Designing a minibinder against a DUF4352 domain-containing protein from Halapricum salinum

Target sequence: MVGGGLAGCGGTGFSGTVGTNETPFSVEHSHDYDATPSGTRYVISVTATNDGNDPVPEDNRRPKFACVFRDESGDTIHETSRELLESIPPGGSVDLEFILAVDVDQAKRYVLSVGWAPDQESGE

Starting binder, 67 residues: MRLIERIESFNRSEGRRYYINVYRDGDRYFYRDLSADNRLRELPPDFGESSNAPPDLVAVARRLRAQ

In silico complex, binder last:
């Protein structure tokens, strides 16, 4: 079943990549175009698995997952990120969703990145 | 209650960044929108059914409820 319902409109596809990944996470991602009563949106579904040997975060090195949505010219429409403070053990996974709900018709691609957030002693 | 997740976002049409802290206290979740009134608010079980909710917070709330 290869996209028969969408009639193979091959003009301008929306697609995404993983840019940089400075962490032991492996990243799987997919996207959906979603029509709701409140409007349309892109939903980027990410599964990140800790392929390292240590829990993450360990100490205060928090992973930061970012998603940047770009238009046809490569300009940023929307960027968003998540800093995760709860520990993910080796072999453990987290599922994240990144949403574009404004200027959706301008979006042509997304870029995911995974890195480290700055250390913060007052994380309450 | 402890901080479990931080959300940062920027939309070109709005021209400014937004920051939201998400907290856990037992089985309950709370958030604080640092770019708004900065008041601690609870995430109700049905959060995200309003069109006024920030999409990224709705996404986080949905994930937390699935746990």
């Amino acid at each position: 079943m290869v996209g028969g319902g969408l009639a193979g409109c091959g003009g301008t596809g929306f697609s995404g990549t993983v840019g940089t990944n400075e962490t032991p996470f492996s990243v799987e991602h997919s996207h959906d175009y979603d029509a709701t009563p409140s409007g349309t949106r892109y939903v980027i579904s990410v599964t990140a698995t800790n392929d390292g040997n240590d829990p993450v975060p360990e100490d205060n090195r928090r992973p930061k997952f970012a998603c940047v949505f770009r238009d046809e010219s490569g300009d940023t429409i929307h960027e968003t990120s998540r800093e995760l403070l709860e520990s993910i053990p080796p072999g453990g996974s987290v599922d994240l969703e990144f949403i574009l709900a404004v200027d959706v018709d301008q979006a042509k691609r997304y870029v995911l990145s995974v890195g480290w957030a700055p250390d913060q002693e007052s994380g309450e | 209650m402890r901080l479990i997740e931080r959300i940062e976002s920027f939309n070109r049409s709005e021209g400014r960044r937004y920051y939201i802290n998400v907290y856990r206290d037992g089985d309950r979740y709370f958030y604080r929108d640092l770019s708004a009134d900065n008041r601690l608010r609870e995430l109700p079980p049905d959060f995200g059914e309003s069109s006024n909710a920030p999409p990224d917070l709705v996404a986080v709330a949905r994930r937390l409820r699935a746990q």

The binder's first strand pairs with the target backbone from I77 to L85, a stretch flanked by acidic side chains. The binder's helix lies over target T80, R82 and the neighboring strand from D95 to I99. All structures and outcomes here come from computation, not experiment. Substitutions are always in the binder, and each variant is compared with the incumbent, the best design so far.

The first variant is R12L/R24T. Binder R12 forms a salt bridge with target D71 and contacts I77 and Q106, while binder R24 pairs with target E86. Predicted affinity is about unchanged, and the starting design stays. The leucine keeps the backbone hydrogen bond to target I77 and rests against T76 and I77, which may offset the lost salt bridges.

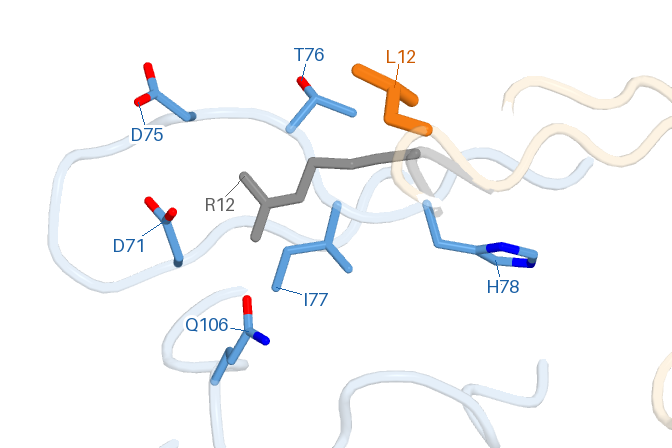
R12L near target D71, T76 and I77, with the old side chain gray, the new one orange and target residues blue. Each close-up shows one of several predicted models, with close polar atoms joined by dashes; the description keeps to bonds found in a majority of the models.

L3V/I4V/E5H changes residues that touch target L85, E86 and the R82 and L84 pair, respectively. It is expected to be a weaker binder. Both valines preserve the old contacts, but the histidine keeps only target L84. Losing the salt bridge to target R82 is a plausible cause, though it is not tested alone.

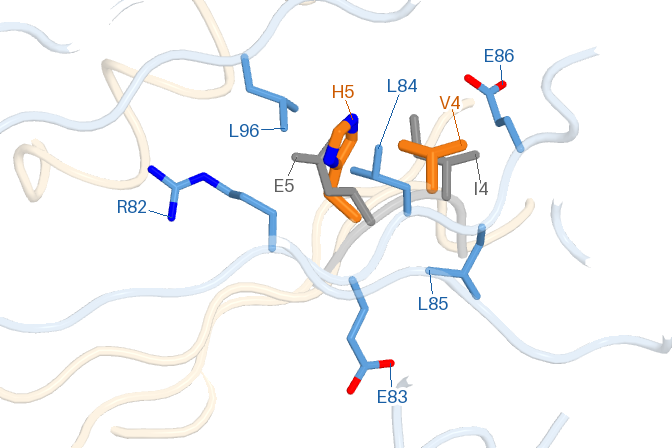
E5H and I4V beside target R82, L84, L85 and E86.

In I4N/E5L/S9R, the outgoing residues lie against target E86, R82 and T80, respectively. Predicted affinity decreases sharply. The asparagine hydrogen-bonds to target E86 and the arginine reaches H78, but the leucine cannot pair with the charge of R82. Binder R2 also loses its salt bridge and binder F10 its bond to target H78, so the damage may be cumulative.

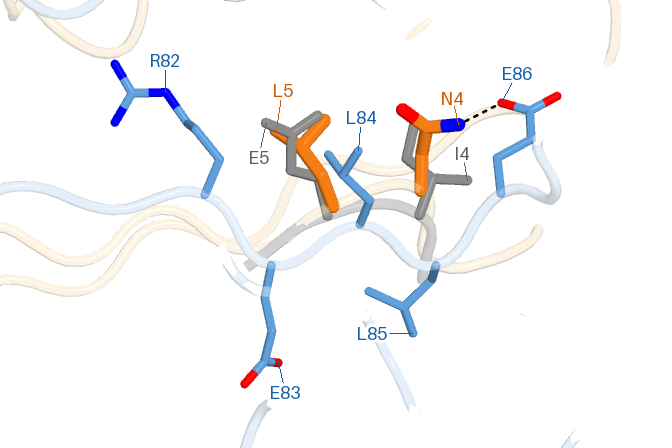
I4N and E5L along target R82 to E86.

R12K/P55W replaces the arginine at target D71 and the helix proline that rests on target I99. It is expected to make little difference. The lysine retains only the backbone bond to target I77, while the tryptophan spreads over target R41, I99 and A101. Position 55 appears to have room for a large side chain.

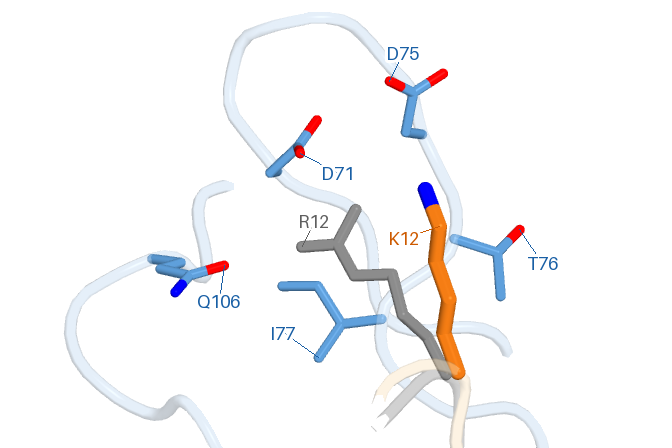
R12K near target D71, I77 and Q106.

E5N/E8P/R63W alters the salt-bridge partners of target R82 and K64, along with an arginine lying on target D95 and L96. It is predicted to destabilize the complex severely. The binder can no longer be placed reliably, so there are no contacts to show which substitution is responsible.

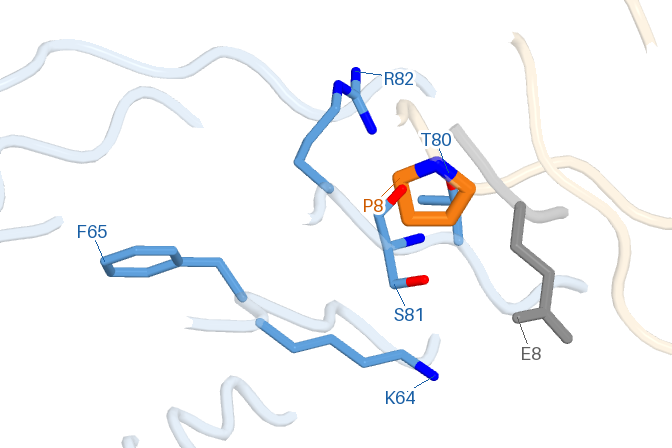
E8P, overlaid on the incumbent's pose, near target K64, T80 and S81.

I4E/R17Y/R63Q changes residues that meet target E86, E79 and D95, respectively. This variant is expected to be a much weaker binder. The glutamine hydrogen-bonds to target R82 and D95, but the tyrosine finds no lasting partner, and the new glutamate sits close to target E86. Charge repulsion and lost salt bridges along this acidic edge probably contribute.

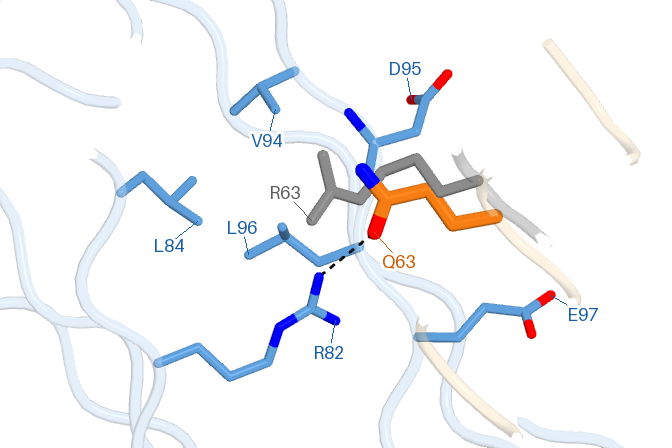
R63Q among target R82, D95 and L96.

E8T/D56S removes two acids: binder E8 pairs with target K64, and binder D56 pairs with target R82 while hydrogen-bonding to T80. The change is expected to hurt. The threonine keeps a backbone bond to target S81, whereas the serine makes no consistent contact. The likely cost is the loss of both salt bridges.

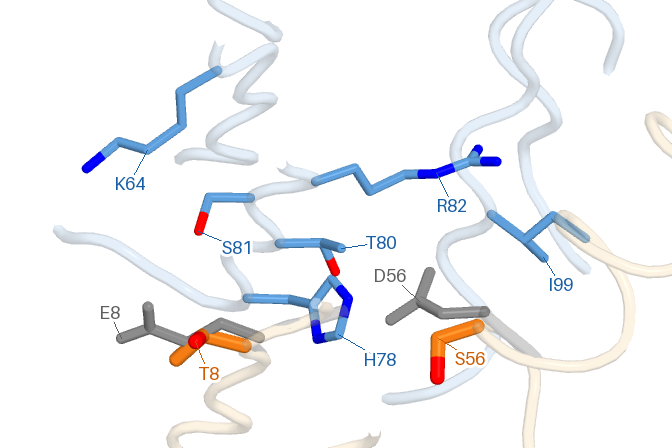
E8T and D56S with target K64, T80, S81 and R82.

In N11M/R62K, the original asparagine touches target V102, and the arginine pairs with target E97 close to the like-charged R41. Predicted affinity holds roughly level. The methionine covers target H78 as well as V102, and the lysine preserves the salt bridge, suggesting that either basic residue serves at position 62.

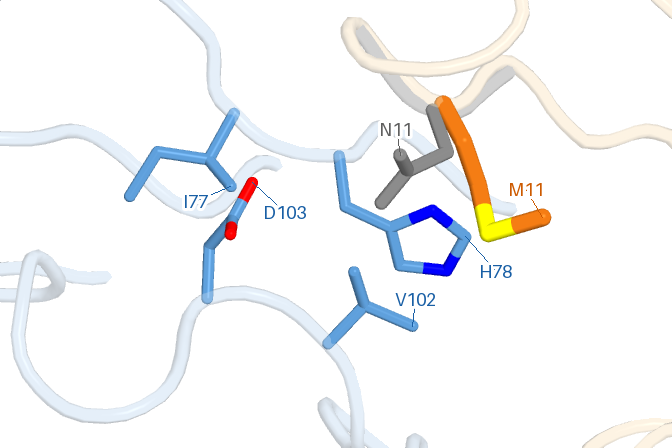
N11M beside target H78 and V102.

S9V/R12P replaces the serine on target T80 and the arginine that reaches target D71 and Q106. It is expected neither to help nor to hurt, so the starting design remains the incumbent. The valine only grazes target H78 to T80. Proline, lacking an amide hydrogen, gives up the backbone bond to target I77, but its ring settles against T76 and I77, perhaps compensating.

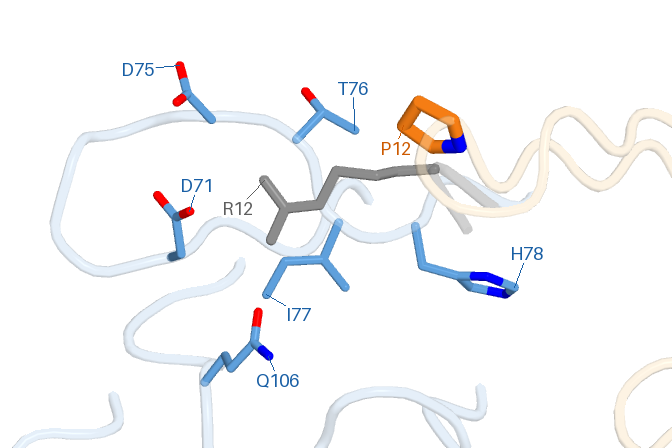
R12P near target D71, T76 and I77.

S9I/N11Y changes the small polar residues at target T80 and V102. Predicted affinity increases, and this variant becomes the incumbent. The tyrosine lies across target H78 and V102, while the isoleucine makes only glancing contact. Binder F10 gains target T76, and binder D56 trades a hydrogen bond with target T80 for one with H78. Methionine reached the same patch without a gain, so the aromatic ring may fit it better. Both new residues also favor strand structure, and neither can be credited alone.

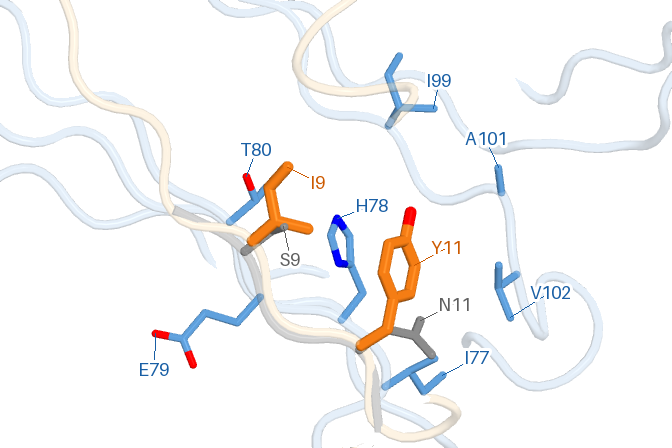
N11Y and S9I with target H78, E79, T80 and V102.

On this background, L3R/R12A/R39K alters the leucine on target L85, the arginine at target D71 and a loop residue with no regular target contact. The modelled complex is about as stable as before, and the substitutions are dropped. Binder R3 still lies on target L85, and the alanine keeps the backbone bond to target I77. The salt bridge from position 12 again looks dispensable.

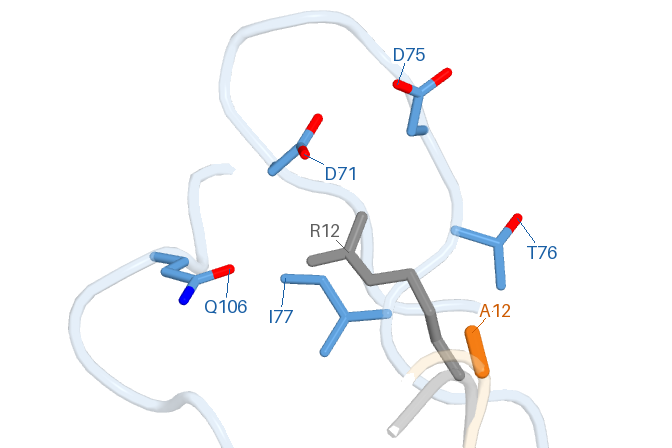
R12A near target D71, I77 and Q106.

F10P/P55E replaces a phenylalanine whose backbone bonds to target H78 and E79, and the proline on target I99. It is expected to hurt badly. The glutamate gains a salt bridge with target R41, but position 10 loses its backbone bonds and binder Y11 comes off target H78 and V102. Proline probably disrupts the strand pairing here.

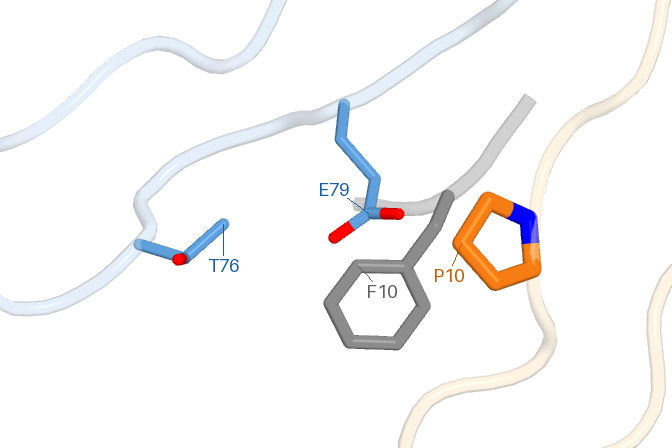
F10P beside target T76 and E79.

In I7T/R24H, the isoleucine being replaced leans on target R82, and the arginine pairs with target E86. Predicted affinity decreases steeply. The threonine still touches target R82, but the histidine has no stable partner. That salt bridge was lost without a net penalty in R12L/R24T, so suspicion falls on the smaller, more polar residue at position 7, although the contacts do not explain so large a drop.

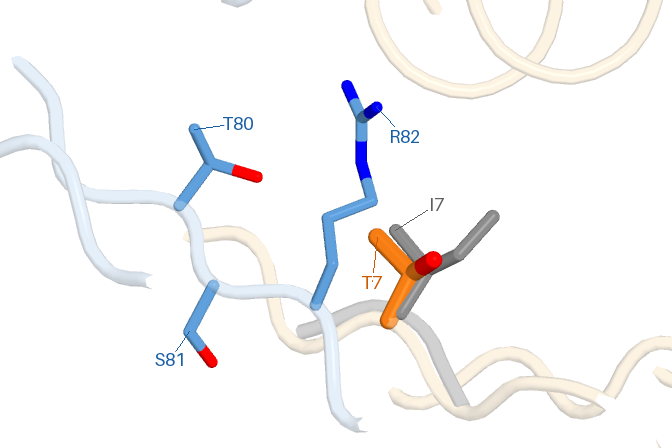
I7T next to target T80, S81 and R82.

E8P/D56E changes the partner of target K64 and the aspartate that engages target H78, T80, R82 and I99. It is predicted to destabilize the complex. The proline sits against target S81 and E83 with the backbone pairing retained, and the glutamate still bonds to target H78, but both salt bridges disappear. The longer acid may fit poorly between target R82 and the I99 backbone, whose hydrogen bond is also lost.

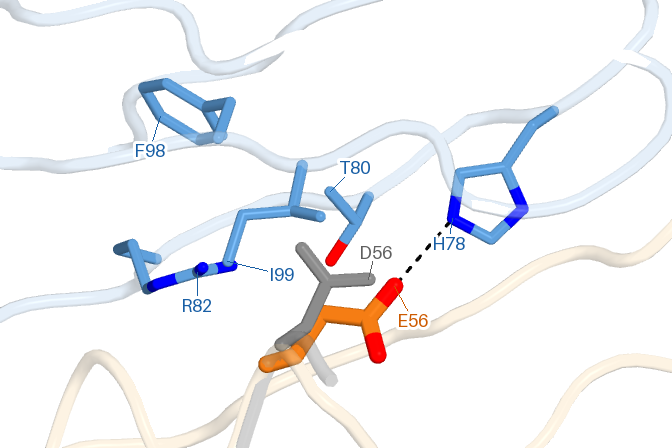
D56E among target H78, T80, R82 and I99.

L3R/N38G/L57F alters the leucine on target L85 and two residues with no persistent target contact. It is expected to be a stronger binder and becomes the incumbent. The arginine keeps the contact with target L85, and the other two still do not engage the target. Binder D56 gains packing against target I99, while binder E5 loses its packing against target R82. Since L3R also appeared in a neutral variant, the gain may come from changes within the binder's loop or helix, but the contacts do not settle this.

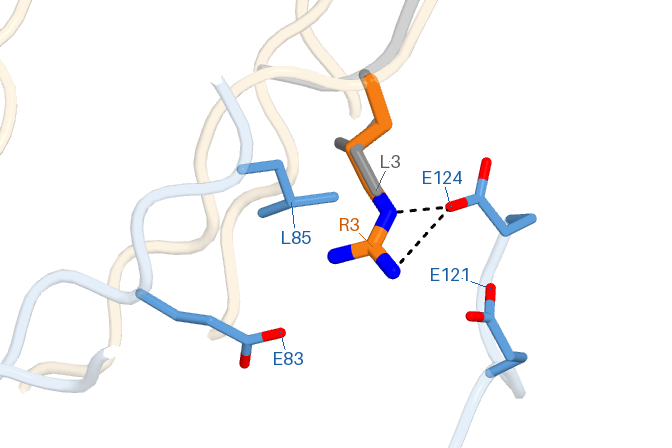
L3R with target E83, L85, E121 and E124.

I9W/R12E replaces the isoleucine that skims target H78 to T80 and the arginine paired with target D71. A large decrease in predicted affinity follows, and no dependable bound arrangement emerges. The tryptophan may be too bulky, or the glutamate may be repelled by target D71 and D75.

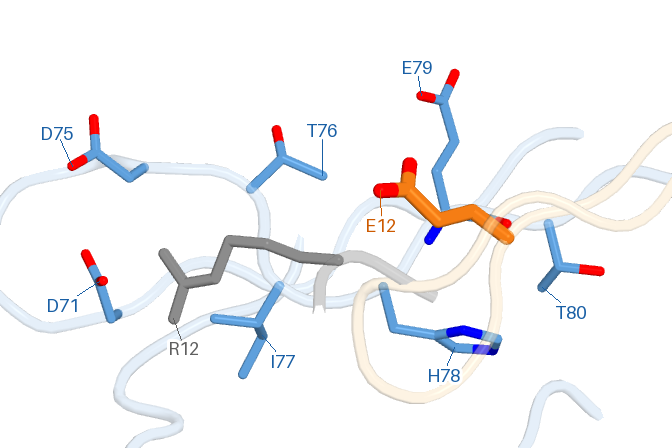
R12E, overlaid on the incumbent's pose, near target D71, D75 and I77.

I9H/R12P/A61V changes that same isoleucine and arginine, plus a helix alanine with no settled target contact. It is expected to be a weaker binder and is not kept. The histidine lies against target H78 and T80, and the proline against target T76 and I77. R12P was tolerated alongside S9V, which points tentatively to I9H or A61V.

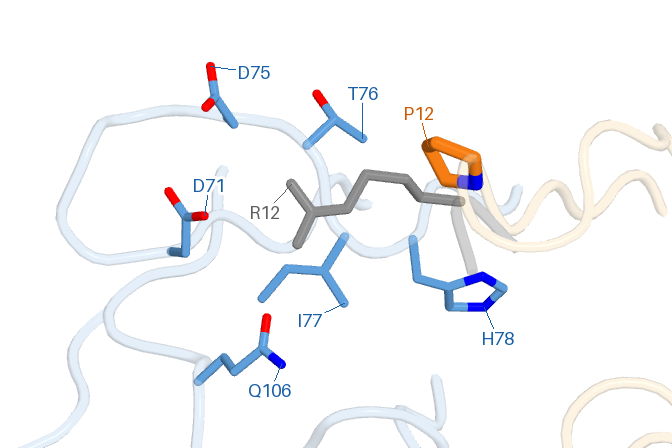
R12P beside target T76, I77 and H78.

The best design overall carries L3R/S9I/N11Y/N38G/L57F and is predicted to bind more strongly than the start, with a confidently modelled interface.

Final sequence: MRRIERIEIFYRSEGRRYYINVYRDGDRYFYRDLSADGRLRELPPDFGESSNAPPDFVAVARRLRAQ

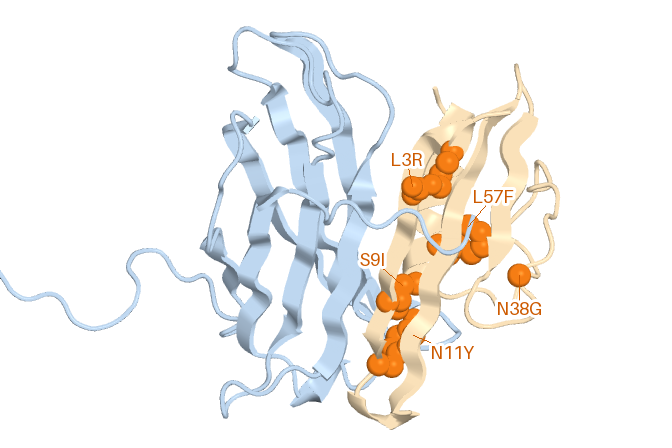
The final complex, with the target pale blue, the binder pale orange and side chains that differ from the start as orange spheres.

The predictions favor a binder whose residues 4 to 12 pair with the target backbone from L85 back to I77. Along this strand they favor hydrophobic residues at positions 4 and 7, phenylalanine at 10, and isoleucine at 9 together with a tyrosine at 11 that covers target H78 and V102. Acids suit the target's basic residues, with binder E8 facing target K64 and the short binder D56 facing target R82. Binder E5 and R63 are also worth keeping, since every variant that replaces either fares worse, though always alongside other substitutions. Binder G38 and F57 are favored as a set with R3.

Binder positions 3, 12, 55 and 62 appear more permissive. The predictions argue against proline at 8 or 10, acids at 4 or 12 near the target's own acids, and arginine, histidine or tryptophan at 9, each judged only in combination with other changes.